# A minibinder for D,D-heptose 1,7-bisphosphate phosphatase

A tyrosine on an exposed strand marks this site on D,D-heptose 1,7-bisphosphate phosphatase from unclassified Candidatus Omnitrophota. An 84-residue minibinder pairs its own strand with that one and lays its first helix against a neighbouring target helix. All structures and binding changes here come from computation, not measurement.

Target sequence: MNIIFLDRDGVVNEYPGHGEYVTSVKGLKLVKGAKEAIKLLTKSGYKIFIVSSQAGVSKGLFTKKTLNEITEKMLSQIAKAGGKINKVMYCTHATGEDCECRKPKTGLFIKASGDLGKDFRDVYFIGDDKRDVETARNLGCRSILVFSGKSTKKDLHNWEFLPDRTARNLLEAVKNIVLGIPEEVKKRK

Starting binder: QTEEERAADARSRAAQQLFANGILGFPDEEDDDVIVYDVDAYSPRELAAFYREAKEQGRLNPEMEAAFKALFEVSPEFRRAMEQ

Folding the sequences together gives this model.
Amino acid sequence: MNIIFLDRDGVVNEYPGHGEYVTSVKGLKLVKGAKEAIKLLTKSGYKIFIVSSQAGVSKGLFTKKTLNEITEKMLSQIAKAGGKINKVMYCTHATGEDCECRKPKTGLFIKASGDLGKDFRDVYFIGDDKRDVETARNLGCRSILVFSGKSTKKDLHNWEFLPDRTARNLLEAVKNIVLGIPEEVKKRK
Amino acid sequence: QTEEERAADARSRAAQQLFANGILGFPDEEDDDVIVYDVDAYSPRELAAFYREAKEQGRLNPEMEAAFKALFEVSPEFRRAMEQ
């Protein structure tokens, strides 16, 4: 059983901006290639877990009802493209609130995996920020940092520890790193 | 892909359609700071009950119908649940 963890903002949907959140259904826009990437993972037998911090709810910027509606739109667009998301996990604790689930804590990842296992050495987490790379280290899984969200290539110069791999976006990460599509197959197409 | 894997995939895709159309969702509990959507959490009996309720309420759409038809075709457990 292959599993993969995906951040949401800046990975699956377009990054809303520093300190900002997707606060409405209309504001949810998927990243170019994200639906195809998820379809490819699904067809390859992956269980896909989306893990996201949504502190905007506790800050009163939008409601749990709105978060549910945003999630419905995301899942609908993914399903129409042939993809399947096995779990979506949200932490809605306020920024700075002490909890076990908000990244770089690993509680959501442990909960998402359930009885599937606790050995994450061959599992990827694809995120867009330094905090995601730190979370992967804390969990003992492999990190892929995408540049479609918060962190840029220049930001890496200041980091104490680096991601295992980088990619421009989710589609590149999936094709070139997670699935490693063979060159001979690429040449035919 | 085994018969069991096809049935499991059809079940989770049917549940995903229920989530995507607002028939399933997380509880409206203001105290819960961890929210979980899990398409694998539902038995064939539970999926049959949700399908029948959605049909009675006129809430089915073509994508939901297609997902549940595919489930019916590959899952003996779901077929039994629909026959009750």

Each mutant is made from the reference, the best design so far, and compared with it. Edits always name binder residues.

Mutant 1. Binder D32, in a loop, hydrogen bonds through its backbone to target K64. Is D32P a favourable change for binding? Prediction: neutral, so the reference stays. Proline keeps the backbone bond, which suggests that the aspartate side chain contributes little.

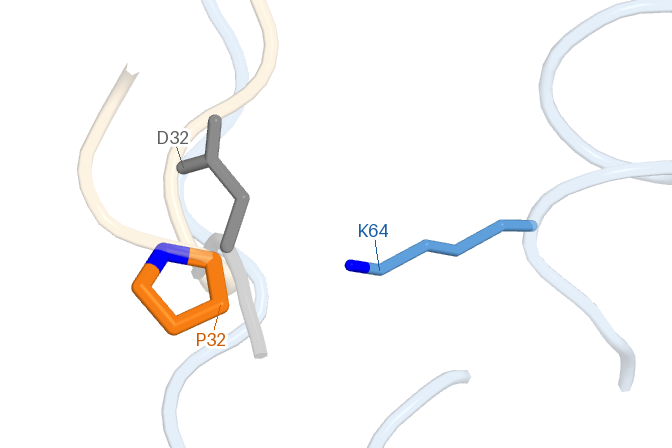
Binder edit D32P beside target K64, with the old side chain gray, the new one orange and target residues blue. Throughout, dashed lines are the polar contacts of just the one model drawn; the text follows the consensus of the predictions, so the two can differ.

Mutant 2. Binder loop residue E29 has no steady contact, while V39, just past the strand, packs against target N86 and pairs with its backbone. Gain, loss or no change from E29R/V39D? Prediction: essentially no change, and neither edit is kept. The backbone of R29 bonds to target K64, and D39 adds a hydrogen bond to N86. Such polar contacts may do little more than replace bonds to water.

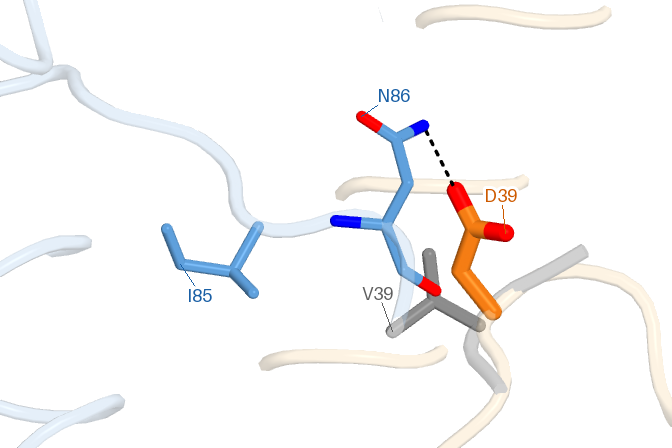
Binder edit V39D with target I85 and N86.

Mutant 3. On the binder strand, Y37 hydrogen bonds to target N68, packs against N68, T71, V88 and Y90, and pairs with the V88 backbone. Is binding lower or higher after Y37F? Prediction: higher, and this becomes the reference. F37 keeps the backbone pairing and now packs against target L75, while binder F19 settles onto target T71, E72 and L75. The gain may come from this rearranged nonpolar packing more than from losing the hydroxyl itself.

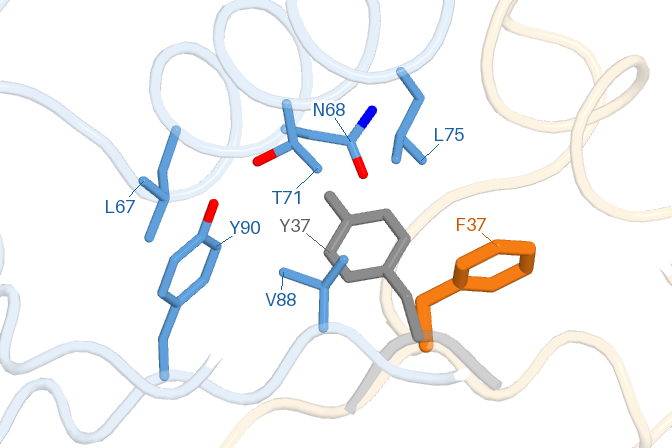
Binder edit Y37F among target L67, N68, T71, L75, V88 and Y90.

Mutant 4. Binder V39 packs against target N86 and pairs with its backbone. How does V39M alter recognition of the target? Prediction: recognition is about the same, so valine stays. Methionine keeps the pairing and also reaches target L75, I85 and K87. Since valine, aspartate and methionine all fare alike, the backbone probably matters most here.

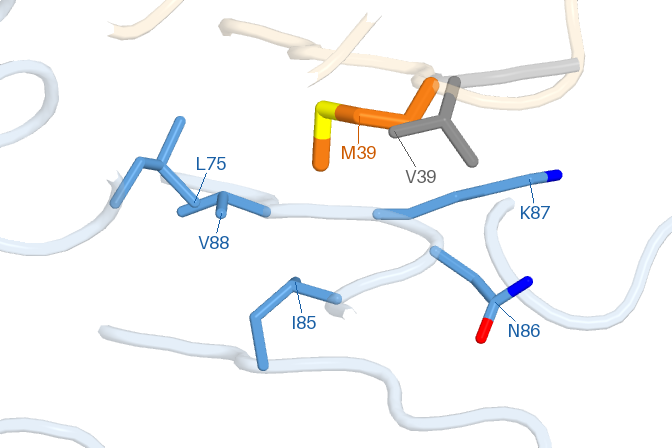
Binder edit V39M with target L75, I85, N86, K87 and V88.

Mutant 5. F19, in the binder's first helix, rests on target N68, T71, E72 and L75, and binder strand residue V36 rests on target M89. Does F19D/V36L favour binding? Prediction: no, it is strongly unfavourable and is discarded. The model finds no reliable bound arrangement, so new contacts cannot be read. Replacing a ring with a negative charge near target L75 and E72 is a plausible cause, but V36L may share the blame.

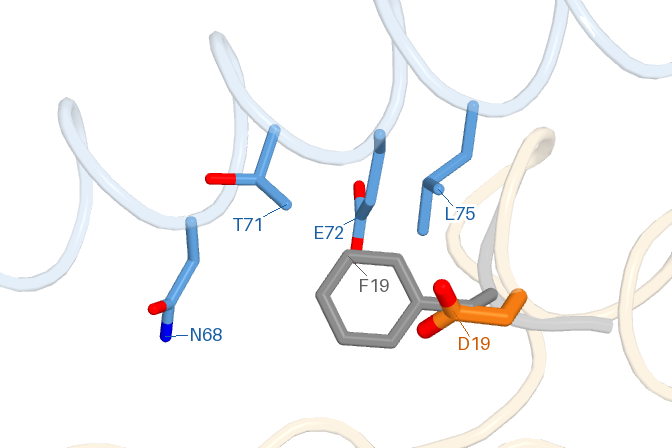
Binder edit F19D with target N68, T71, E72 and L75.

Mutant 6. Binder loop residue F26 packs against target N68, T71 and Y90 and bonds to N68 through its backbone; binder S75 has no steady contact. Does F26P/S75D bring a gain, a loss or no change? Prediction: a gain, and both edits enter the reference. P26 touches only N68, and D75 stays off the interface. Binder E29 gains a salt bridge to target K111 and binder D31 a hydrogen bond to target H93, while F19 loosens its packing. Proline may stiffen the loop helpfully, though neither edit is tested alone.

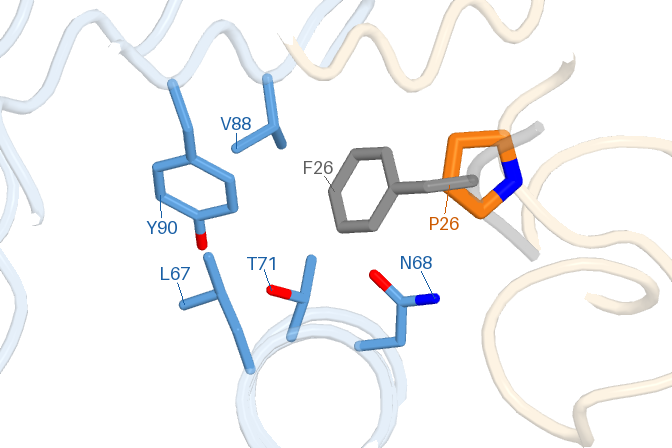
Binder edit F26P with target L67, N68, T71, V88 and Y90.

Mutant 7. Q16, in the binder's first helix, packs against target A79 and K84 and hydrogen bonds to the backbone of G83 and I85. Binder loop residue D31 bonds to target H93. Is binding lower or higher after Q16E/D31G? Prediction: lower, so the reference stands. E16 keeps only its A79 contact, and G31 merely grazes target K64. Charged glutamate cannot donate hydrogen bonds to backbone carbonyls as glutamine can, a likely cause, although glycine may also loosen the loop.

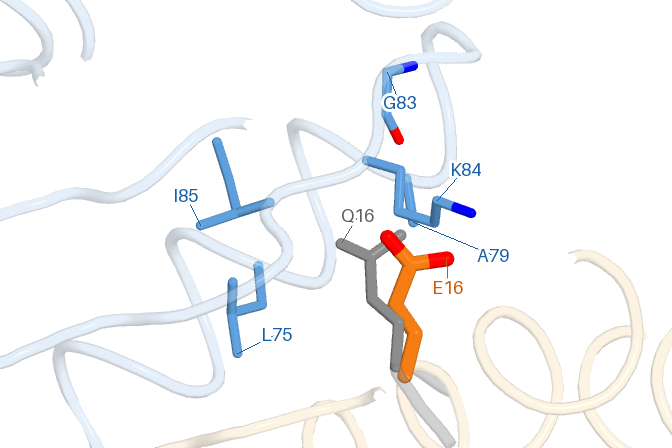
Binder edit Q16E with target L75, A79, G83, K84 and I85.

Mutant 8. Binder loop residue D33 bonds to target T92 through backbone and side chain, packs against T92 and H93, and lies near the like charge of E97. What does D33N do to recognition? Prediction: recognition is essentially unchanged, and the edit is not kept. Asparagine preserves the bonds and packing, removes the charge and adds a hydrogen bond to target S58. The repulsion from E97 therefore seems to cost little.

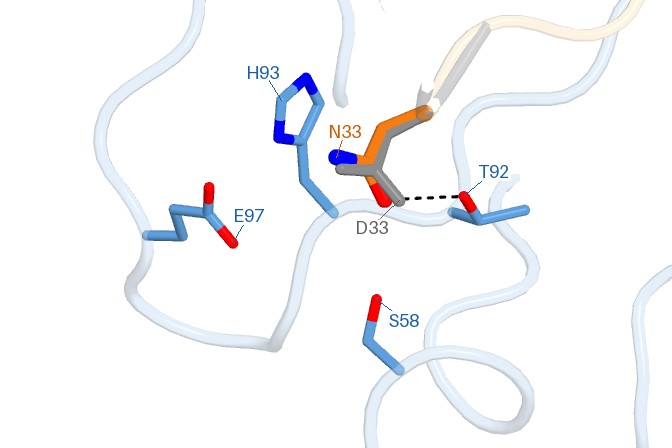
Binder edit D33N with target S58, T92, H93 and E97.

Mutant 9. Binder P26 touches target N68, and binder strand residue I35 packs against target K64 and Y90 while pairing with the Y90 backbone. Is P26N/I35M a favourable change? Prediction: no, unfavourable, and both edits are dropped. N26 hardly reaches N68, while M35 keeps the old contacts and adds target L67. Nearby binder residues lose contact with target H93 and K111. Giving up rigid proline and strand-favouring isoleucine may leave this segment less ordered, but their effects cannot be separated.

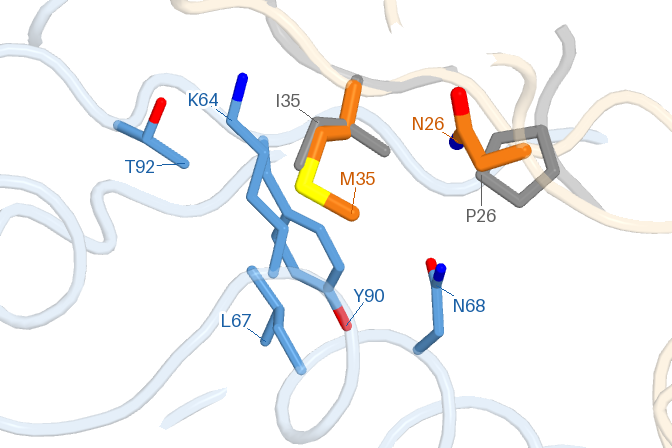
Binder edits P26N and I35M with target K64, L67, N68, Y90 and T92.

Mutant 10. Binder D33 bonds to target T92 and packs against T92 and H93, and binder strand residue D38 forms a salt bridge with target K87. Gain, loss or no change from D33H/D38E? Prediction: a loss, leaving the reference in place. E38 keeps the salt bridge. H33 keeps the backbone bonds but lacks the side-chain bond to T92 that aspartate and asparagine make. That may matter, though the longer E38 could contribute, as could lost bonds from binder S12 and Q16 to target K84 and G83.

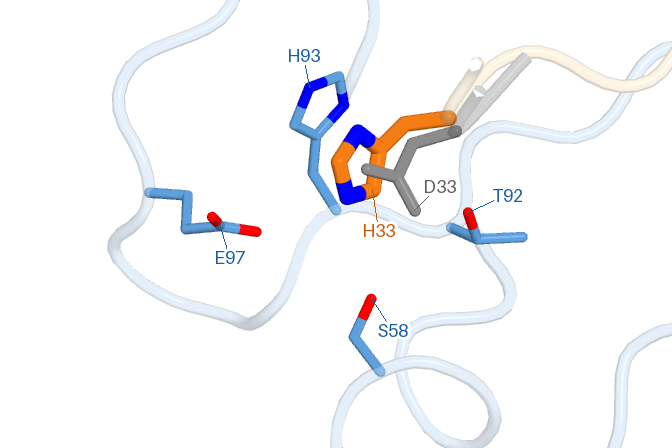
Binder edit D33H with target S58, T92, H93 and E97.

Mutant 11. In the present reference, binder D32 still bonds to target K64 through its backbone. Is binding lower or higher after D32P in this setting? Prediction: neither, and aspartate stays. The bond again survives, supporting the idea that this position works through its main chain.

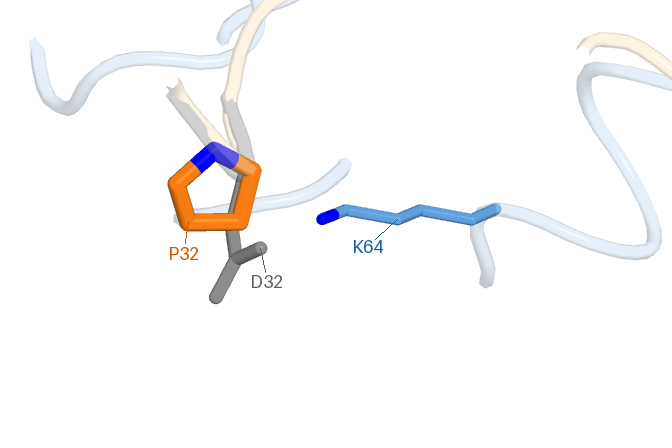
Binder edit D32P beside target K64.

Mutant 12. Binder E29 now forms a salt bridge with target K111. How does E29G affect recognition? Prediction: recognition barely changes, and the edit is set aside. Glycine makes no steady contact, and the bond from binder D31 to target H93 also disappears. Both interactions appear dispensable, so they are unlikely to explain the gain in mutant 6 by themselves.

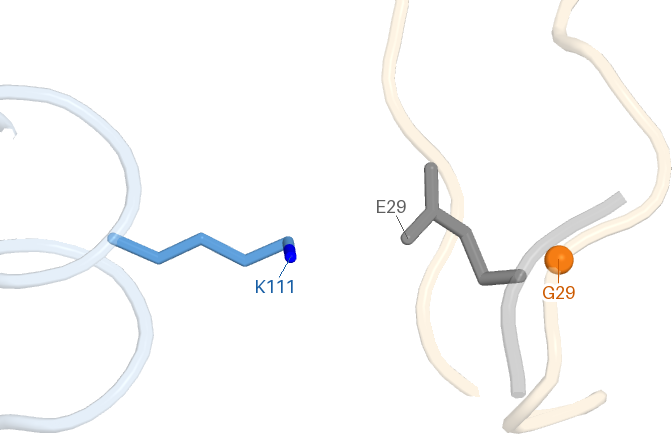
Binder edit E29G near target K111.

Mutant 13. In the present reference, binder F37 packs against target N68, T71, V88 and Y90 and pairs with the V88 backbone. Is the reversal F37Y favourable for binding? Prediction: neutral, so phenylalanine stays. Tyrosine regains the hydrogen bond to N68 and keeps most of the packing, while binder P26 loses touch with N68. Either ring seems to suit this setting, so the advantage in mutant 3 probably depends on the surrounding residues.

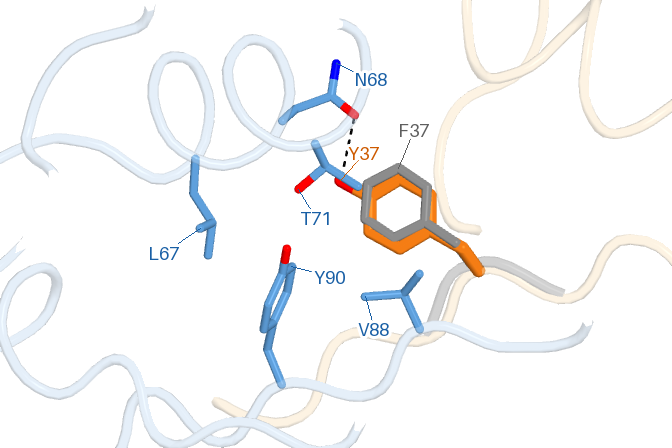
Binder edit F37Y among target L67, N68, T71, V88 and Y90.

Mutant 14. Binder F19 now only brushes target E72 and L75, while binder F37 lies against target N68, T71, V88 and Y90. Is F19S/F37I a gain, a loss or no change? Prediction: a large loss, and neither edit is kept. S19 is similarly marginal, and I37 keeps the backbone pairing but packs only against T71. Isoleucine probably underfills the space that a ring occupies. However, both mutants that remove F19 fare very poorly, so that ring may also matter, perhaps by supporting the binder's fold.

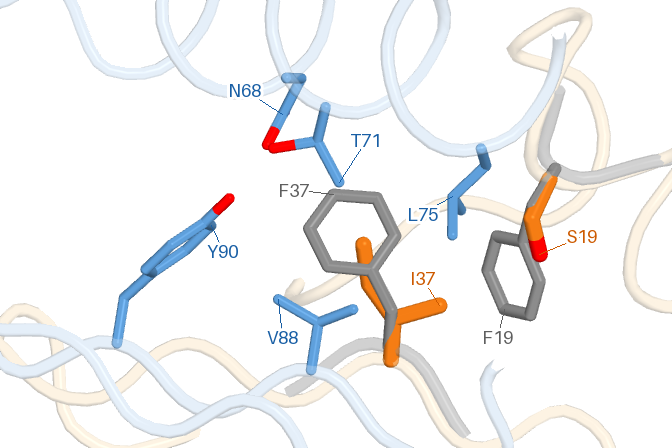
Binder edits F19S and F37I with target N68, T71, L75, V88 and Y90.

Mutant 15. E63, in the binder's third helix, makes only glancing contact with target K80. Is binding lower or higher after E63D? Prediction: essentially the same, and the reference stays. Aspartate forms a salt bridge with K80, but at the edge of the interface water probably screens much of its benefit.

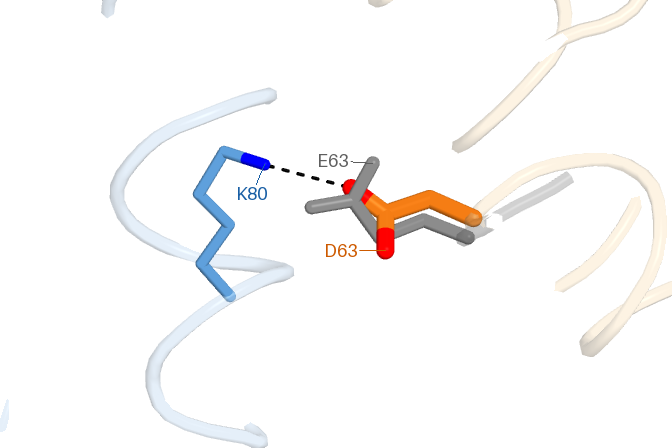
Binder edit E63D beside target K80.

The best design overall is mutant 6, carrying F26P/Y37F/S75D. It is predicted to bind better than the starting binder, and its interface is modelled with confidence.

Final binder: QTEEERAADARSRAAQQLFANGILGPPDEEDDDVIVFDVDAYSPRELAAFYREAKEQGRLNPEMEAAFKALFEVDPEFRRAMEQ

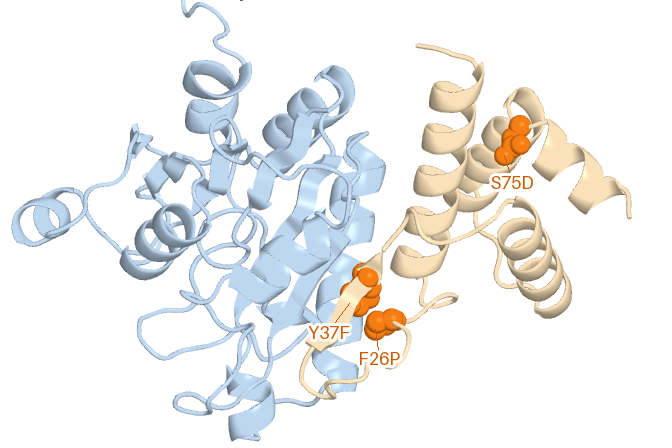
The final complex, with the target pale blue, the binder pale orange and side chains that differ from the start shown as orange spheres.

The predictions favour a binder that pairs its backbone with target N86, V88, Y90 and T92, using binder positions 39, 37, 35 and 33. They favour an aromatic ring at binder position 37, against target T71, V88 and Y90, with nonpolar neighbours at 34 to 36. Evidence from paired edits also supports keeping binder F19, P26 and I35, a hydrogen-bond donor such as glutamine at 16 for the target backbone at G83 and I85, and a small polar side chain at 33 for target T92.

Binder positions 29, 32, 39 and 63 tolerate the changes tried, and extra salt bridges at the rim bring no clear predicted benefit. The main thing to avoid is stripping the rings from binder positions 19 and 37; a negative charge at 16 and a bulky residue at 33 are also suspect.